# Mutating a nanobody against a Selenomonadales cytotoxin

The target is a cytotoxin from Selenomonadales, possibly a single domain of a larger protein.

Target sequence: MPKISRSDKFIKELRKLVGKGVLTIEQVEKFLRLIEENPRHPSLRIKKIQGTADIFEASVNMSVRVSFQYIKPDTVYLRNIGEHDMTLKRP

The site spans a helical surface, including Ile11, Leu14, Arg15, Ile25, Val28 and Leu32, and a strand running from Ile4 to Arg6. The binder is a 117-residue nanobody.

Starting nanobody: EVQLVESGGGLVQPGGSLRLSCVGSGRLERILFLGWYRQAPGQEPEFLARIILYFYPEYADSVKGRFTISRDLAKSTVYLQMDYLKPEDTAVYYCNAEFIRKNTEAWGQGTQVTVSS

Here is the predicted structure of the unmutated complex.
């Protein structure tokens, strides 16, 4: 199973989204479990972000997205979390 | 609110191992970080390890490779496996929770670990 790590920016953004009520900790936990155990789950809607070599986007809920990279040999690195248009602007 | 209860401390010889447990209760959904700190007499508290949700754990350099933090979300428990213990690991070990709201946290009561011949 992959190691899941994250930027400090990701944590700051996470706190903001939970504070705004658009994201719950349970939703983040479910997302992380899916990335670890079933990354092909259709709810993740993983796709490569256009204009980047190795940055991908996944869905946490209807409005919240995560940008991430695969780092060899075994790491998923979470870069940003935000409402949909925000992650595209800052992959 | 959140309560944290540590267990598993004790006396161990150099080179030995101990596993600390921290059982949480209360409103656990507000927790962002779970971690371990220690404090020896006359010293400042020292960060040891922390885990955020399912993210890969972070460790202080002084314990990397010897200590392992893990979490069992179903049991609301965090563990600290301590291997290759040295006399300088002697301290009171504390479980800590940081909440999603900034500058709010909970601490356990502490458990004594003594590494001596």
């Amino acid at each position: 199973m992959p190691k899941i790590s994250r930027s400090d920016k990701f944590i700051k953004e996470l706190r903001k989204l939970v504070g705004k009520g658009v994201l719950t900790i349970e939703q983040v936990e479910k997302f992380l479990r899916l990335i670890e155990e079933n990354p092909r789950h259709p709810s993740l809607r993983i796709k490569k972000i256009q204009g980047t070599a190795d940055i991908f986007e996944a869905s946490v809920n209807m409005s919240v997205r995560v940008s991430f990279q695969y780092i060899k040999p075994d790491t998923v690195y979470l870069r940003n979390i935000g409402e949909h248009d925000m992650t595209l602007k800052r992959p | 609110e959140v309560q944290l209860v540590e267990s598993g401390g004790g006396l161990v010889q150099p080179g030995g191992s101990l596993r600390l447990s921290c059982v949480g209760s209360g409103r656990l959904e507000r927790i962002l970080f779970l971690g371990w700190y220690r404090q020896a007499p006359g010293q400042e508290p020292e960060f040891l390890a922390r885990i955020i949700l399912y993210f890969y754990p972070e460790y202080a350099d002084s314990v990397k490779g010897r200590f392992t933090i893990s979490r069992d979300l179903a049991k609301s428990t965090v563990y600290l496996q301590m291997d290759y213990l040295k006399p300088e690991d002697t301290a009171v070990y504390y479980c800590n929770a940081e909440f999603i709201r900034k500058n709010t946290e909970a601490w356990g009561q502490g458990t004594q670990v003594t590494v001596s011949s």

Every structure and effect described here came from computer prediction, with nothing measured. Each design was made from the best one so far, called the baseline. Mutations are always in the nanobody, numbered sequentially rather than by an antibody scheme.

## Tyr56Lys

Tyr56 in CDR2 lay against target Lys3 and made a backbone-to-backbone hydrogen bond with target Ile4. With lysine, the predicted interface was worse than the baseline's. No reliable pose emerged, though a positive charge near target Lys3 and Arg6 may have been unwelcome.

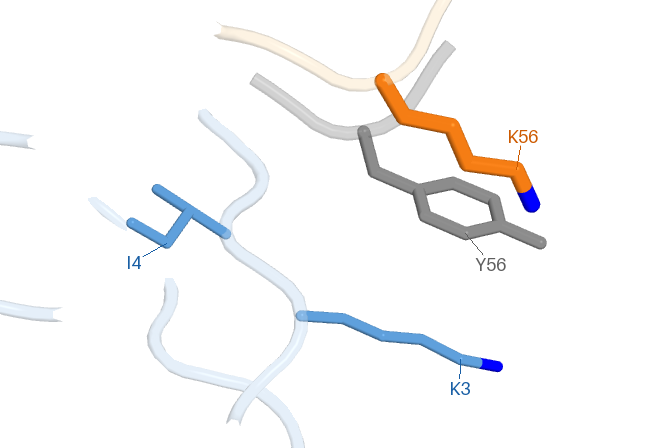
Tyr56Lys beside target Lys3 and Ile4, with the old side chain gray, the new one orange and target residues blue. Each close-up shows one of several predicted models, with close polar atoms joined by dashes; the discussion ignores those that don't recur across predictions.

## Tyr56Phe

This mutation removed only the hydroxyl from the same tyrosine beside target Lys3 and Ile4. Predicted binding was stronger, and this became the baseline. Phe56 gave up the backbone hydrogen bond and settled against target Ile4, Ser5, Arg6 and Leu32, while the neighboring Phe55 left target Arg6 and Phe10. Without a hydroxyl to satisfy, the ring was probably easier to bury.

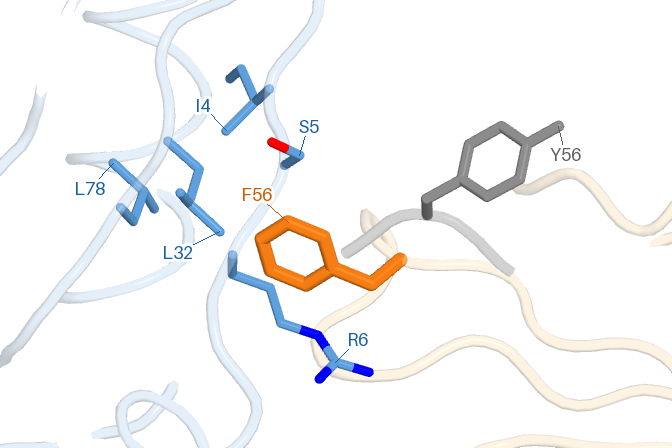
Tyr56Phe near target Ile4, Ser5, Arg6, Leu32 and Leu78, with the old binder laid onto the new pose.

## Asn103Gly

Asn103 in CDR3 had no lasting contact with the target. Modelled binding was essentially unaffected, so the baseline stayed. Glycine made no steady contact either, as expected for a position outside the interface.

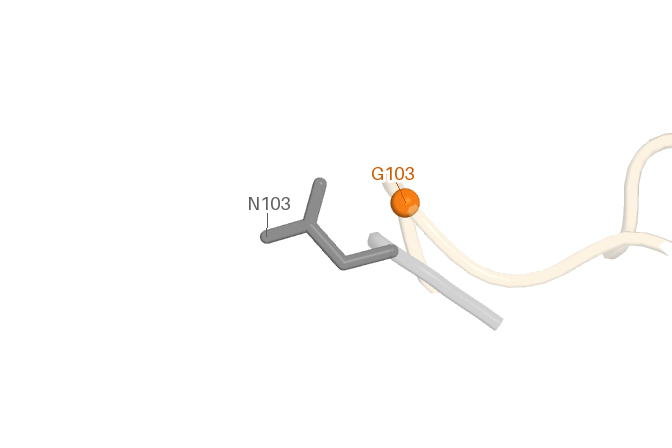
Asn103Gly, with no target residue close enough to draw.

## Phe33Tyr

Phe33 in CDR1 only grazed target Arg15 in this baseline. The predicted interface improved with tyrosine, which was carried forward. Tyr33 brushed target Ile11 and Arg15, and the nanobody's Ile100 gained packing on Arg15. The benefit may have been indirect, since the tyrosine's own contacts explain little.

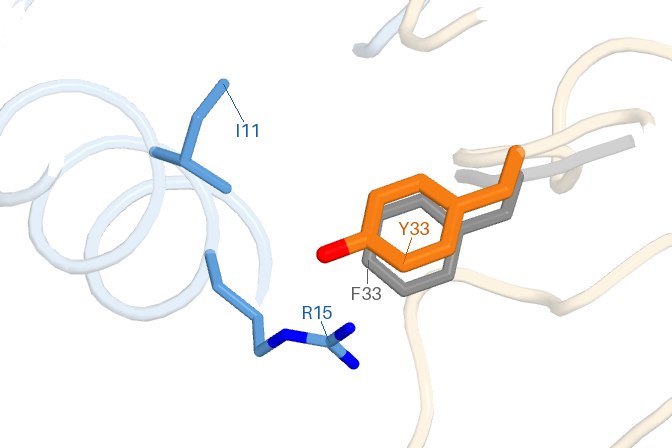
Phe33Tyr beside target Ile11 and Arg15.

## Ile52Thr

Ile52 in CDR2 made light contact with target Arg6 and Ile11. Computed binding was weaker with threonine, and isoleucine stayed. The same faint contacts remained, so they don't explain the loss, but a smaller, more polar side chain may have suited the greasy surface around Ile11 less well.

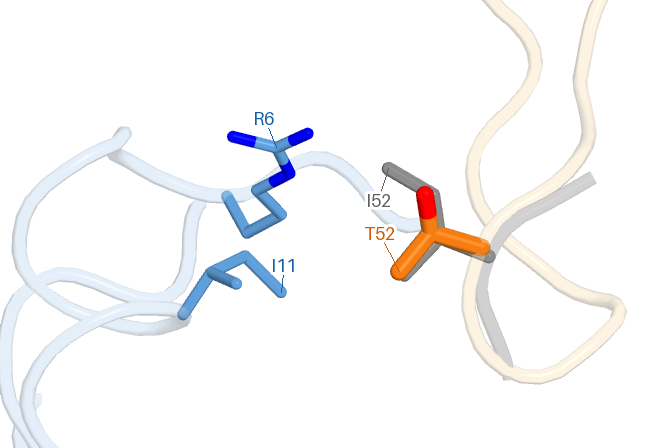
Ile52Thr beside target Arg6 and Ile11.

## Phe56Met + Glu58Tyr + Ile100Gln

Phe56 rested on the target's strand and Leu32, and Glu58 formed a salt bridge with target Arg6. Ile100 packed against target Arg15 and Val18, its backbone hydrogen-bonded to Arg15. Predicted binding was far worse, with no dependable pose. The design removed a ring, a charge pair and a hydrophobic contact together, so no one mutation can be blamed.

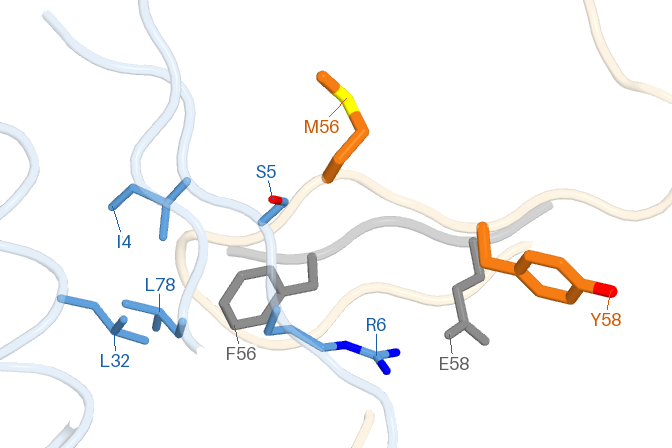
Phe56Met and Glu58Tyr laid onto the earlier pose, near target Ile4, Ser5, Arg6, Leu32 and Leu78.

## Ile31Gln + Tyr33Arg + Phe99Tyr

All three original residues made only glancing contacts: Ile31 with target Ile25, Tyr33 with Ile11 and Arg15, and Phe99 with Arg15. The modelled interface fell far below the baseline's. The nanobody adopted a different pose, with Arg33 forming a salt bridge to target Glu29 and neither Gln31 nor Tyr99 in steady contact. The new charge pair apparently could not make up for leaving the earlier arrangement.

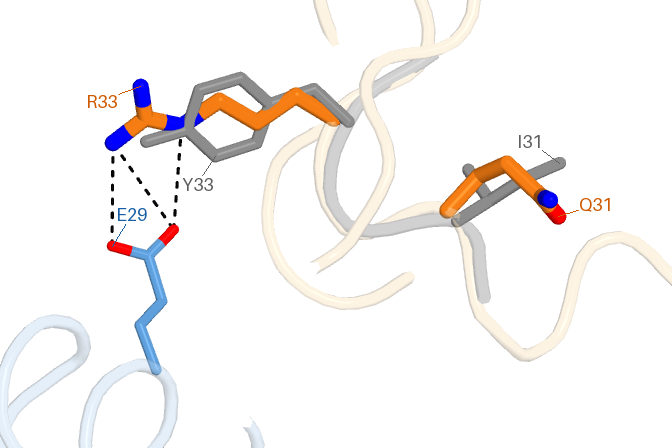
Tyr33Arg and Ile31Gln with target Glu29, the old binder laid onto the new pose.

## Ile52Gly + Phe55Tyr + Ile100Tyr

Ile52 grazed target Arg6 and Ile11, Phe55 lay against target Ile4, Leu32 and Glu36, and Ile100 held target Arg15 and Val18. Predicted binding was much weaker, and the complex could not be modelled with confidence. A gap at 52, a buried hydroxyl at 55 or crowding at 100 could each have contributed.

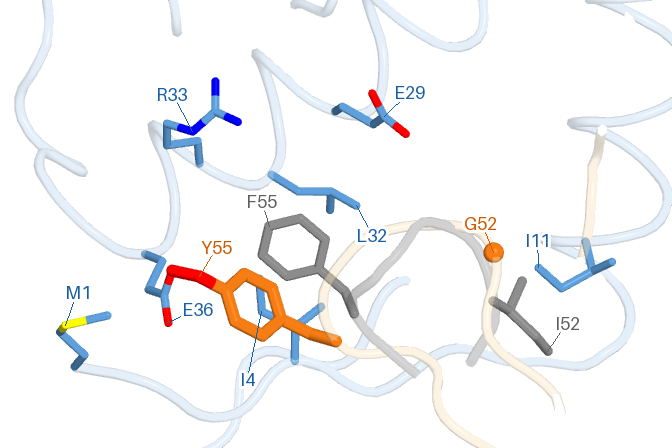
Phe55Tyr and Ile52Gly near target Met1, Ile4, Ile11, Glu29, Leu32, Arg33 and Glu36.

## Leu32Phe + Ile52Phe + Ile100Val

The nanobody's Leu32, in CDR1, only skimmed target Leu14, Arg15 and Ile25. Ile52 was similarly loose against Arg6 and Ile11, while Ile100 packed on Arg15 and Val18. Computed binding was far better, and all three mutations entered the baseline.

Both new rings packed against target Ile11, Leu14 and Ile25, with Phe32 also reaching Arg15 and Phe52 reaching Val28. Val100 kept the backbone hydrogen bond to Arg15 and the Val18 contact, and the nanobody's Tyr54 gained a hydrogen bond to target Arg33. The rings plausibly filled hydrophobic space that the smaller residues had left open, although this design alone could not divide the credit.

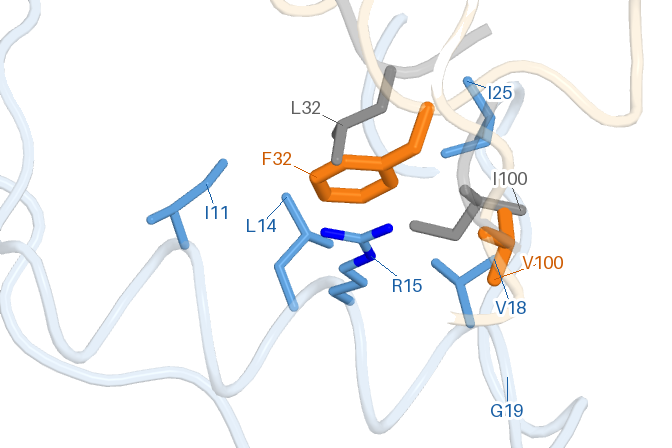
Ile100Val and Leu32Phe near target Ile11, Leu14, Arg15, Val18, Gly19 and Ile25.

## Phe52Val

Phe52 sat against target Ile11, Leu14, Ile25 and Val28. With valine, the predicted interface was far worse than the baseline's. Val52 made no steady contact, and the nanobody's Tyr54 lost its hydrogen bond to target Glu36. Valine is hydrophobic but was probably too short, which suggests that reach mattered here.

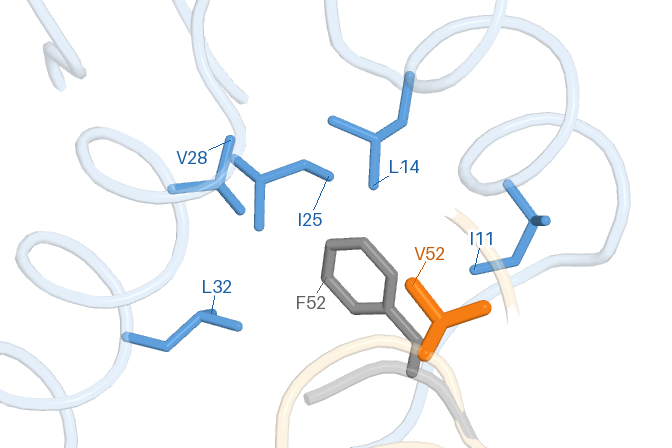
Phe52Val near target Ile11, Leu14, Ile25, Val28 and Leu32.

## Lys102Arg

Lys102 in CDR3 just brushed target Arg15. Predicted binding was about the same with arginine, and lysine was retained. Arg102 put its positive charge close to Arg15, but lysine was already positive, so the swap probably changed little.

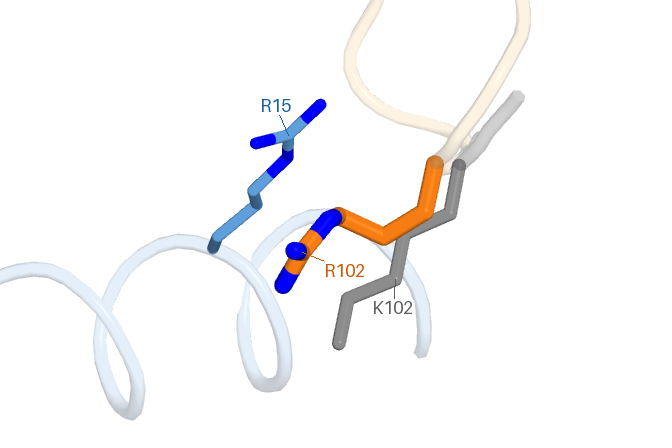
Lys102Arg beside target Arg15.

## Phe32Met

Phe32 covered target Ile11, Leu14, Arg15 and Ile25. Modelled binding was much worse with methionine. Met32 packed only on Arg15, while the nanobody's Phe52 lost target Ile25 and its Glu98 lost packing on Arg15. A flexible chain seemingly could not replace the broad ring or support the neighboring contacts.

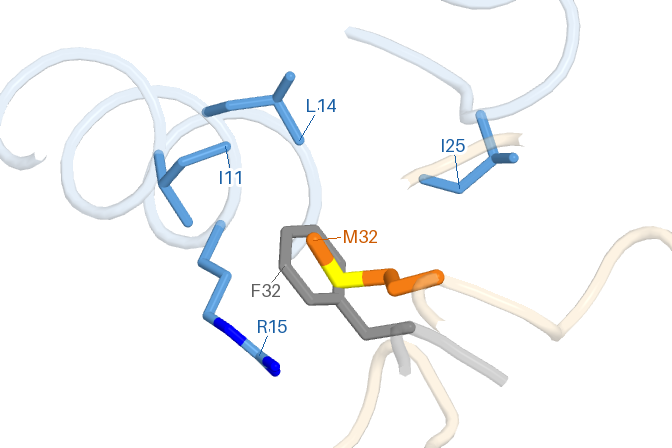
Phe32Met near target Ile11, Leu14, Arg15 and Ile25.

## Phe56Leu

By now Phe56 touched target Ile4, Ser5, Arg6, Phe10 and Leu32. The computed interface with leucine was far poorer than the baseline's. Leu56 lay against target Lys3 with a backbone hydrogen bond to Ile4, just as the starting tyrosine had, and the nanobody's Tyr54 lost both its hydrogen bonds. This spot appeared to need a ring that was also nonpolar, and leucine and tyrosine each offered only one of those properties.

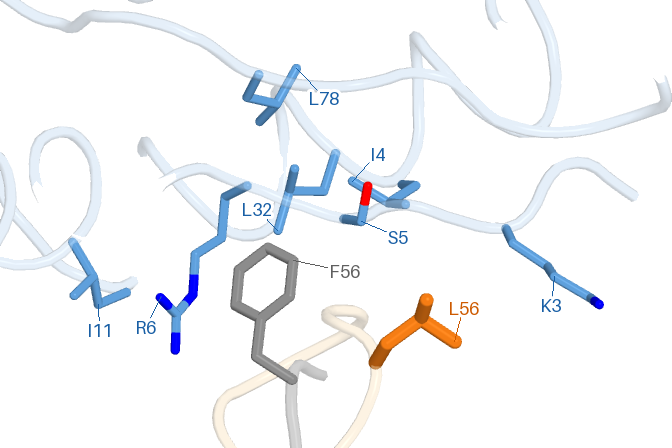
Phe56Leu near target Lys3, Ile4, Ser5, Arg6, Ile11, Leu32 and Leu78.

## Phe32Thr

Here threonine replaced the CDR1 ring that spanned target Ile11, Leu14, Arg15 and Ile25. Predicted binding was far weaker. Thr32 only grazed Arg15 and Ile25, and the nanobody's Phe52 slipped off target Ile25 and Val28. Together with the methionine result, this suggested that the ring at 32 helped seat the one at 52.

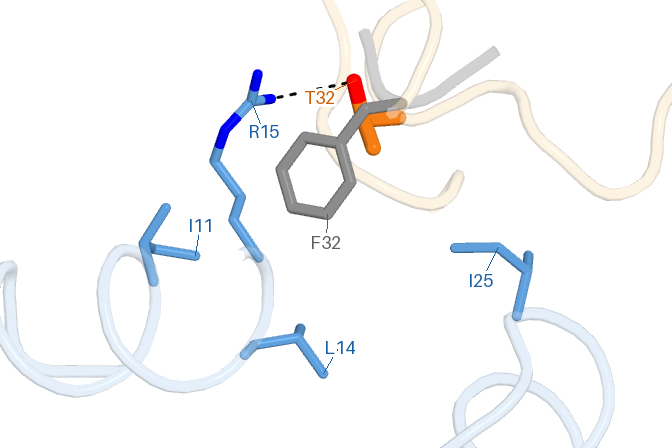
Phe32Thr near target Ile11, Leu14, Arg15 and Ile25.

## Phe52Leu + Tyr54Asp + Phe56Gln

Phe52 occupied the hydrophobic patch between the target's helices, Tyr54 packed on and hydrogen-bonded to target Arg33 and Glu36, and Phe56 lay along the strand. Computed binding was far worse, and no trustworthy pose was found. Losing the rings at 52 and 56 could have been enough, given the single mutations there, so the effect of Asp54 remained unknown.

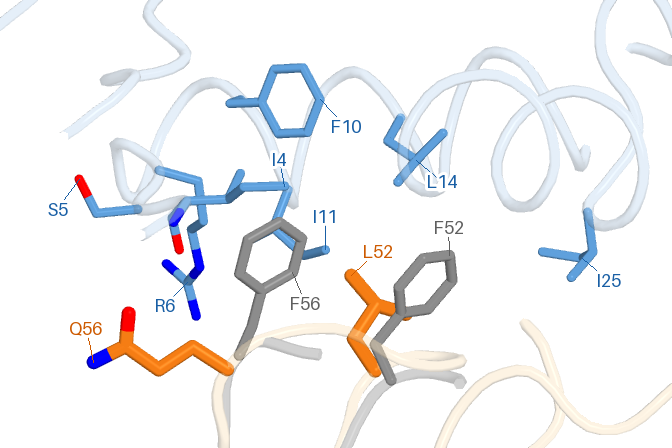
Phe56Gln and Phe52Leu laid onto the earlier pose, near target Ile4, Ser5, Arg6, Phe10, Ile11, Leu14 and Ile25.

## Tyr33Ser + Phe56Gly + Lys102Met

Tyr33 lightly touched target Ile11 and Arg15, Lys102 brushed Arg15, and Phe56 packed on the strand, Phe10 and Leu32. The predicted interface was much worse than the baseline's, with the pose left uncertain. Removing the whole side chain at 56 was the likeliest cause, though the other mutations may have added to it.

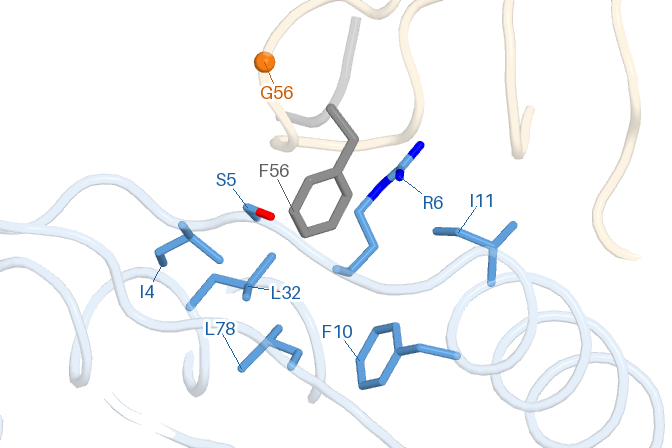
Phe56Gly near target Ile4, Ser5, Arg6, Phe10, Ile11, Leu32 and Leu78.

## Tyr54Ile

Tyr54 packed against target Arg33 and Glu36 and hydrogen-bonded to both. Modelled binding was about the same with isoleucine, so the baseline stood. Ile54 only grazed Arg33, and the nanobody's Phe55 lost its contact with Glu36. The hydrogen bonds apparently added little, perhaps because water can satisfy such charged groups equally well.

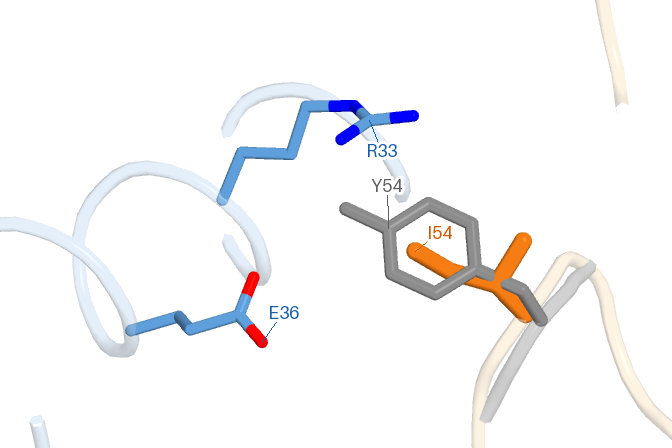
Tyr54Ile beside target Arg33 and Glu36.

## The resulting design

The best design carried Leu32Phe + Phe33Tyr + Ile52Phe + Tyr56Phe + Ile100Val. Its interface was confidently modelled, and its predicted binding was far better than the starting nanobody's.

Final sequence: EVQLVESGGGLVQPGGSLRLSCVGSGRLERIFYLGWYRQAPGQEPEFLARIFLYFFPEYADSVKGRFTISRDLAKSTVYLQMDYLKPEDTAVYYCNAEFVRKNTEAWGQGTQVTVSS

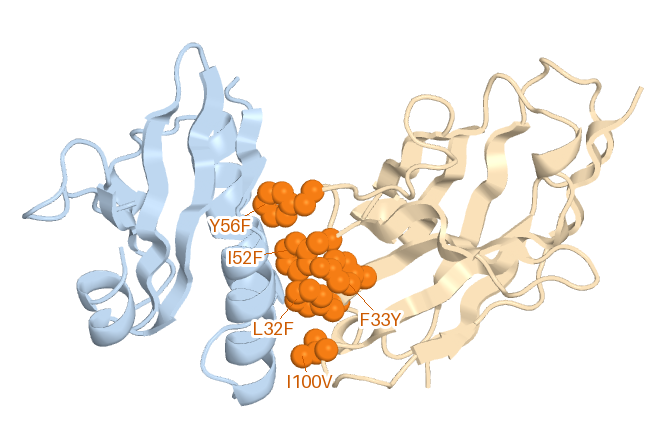
The whole final complex, with the target pale blue, the nanobody pale orange and the side chains that differ from the start as orange spheres.

## What this target wants from a binder

The predictions favored phenylalanine at three nanobody positions. Those at 32 and 52 shared the hydrophobic patch formed by target Ile11, Leu14 and Ile25, and the one at 56 fitted against the target's strand, Phe10 and Leu32. Tyrosine was preferred over phenylalanine at 33, for unclear reasons.

Around that core, the nanobody's Glu58 and Glu98 paired with target Arg6 and Arg15, the backbone at 99 and 100 hydrogen-bonded to Arg15, Val100 touched Val18, and Leu53 and Phe55 packed along the helical surface. None of these was tested alone. Positions 54, 102 and 103 each tolerated the one single mutation tried.

The predictions argued against smaller, flexible or polar replacements for the three core rings, including a hydroxyl or positive charge at 56. They favored filling the hydrophobic surface well over collecting polar contacts at its edge.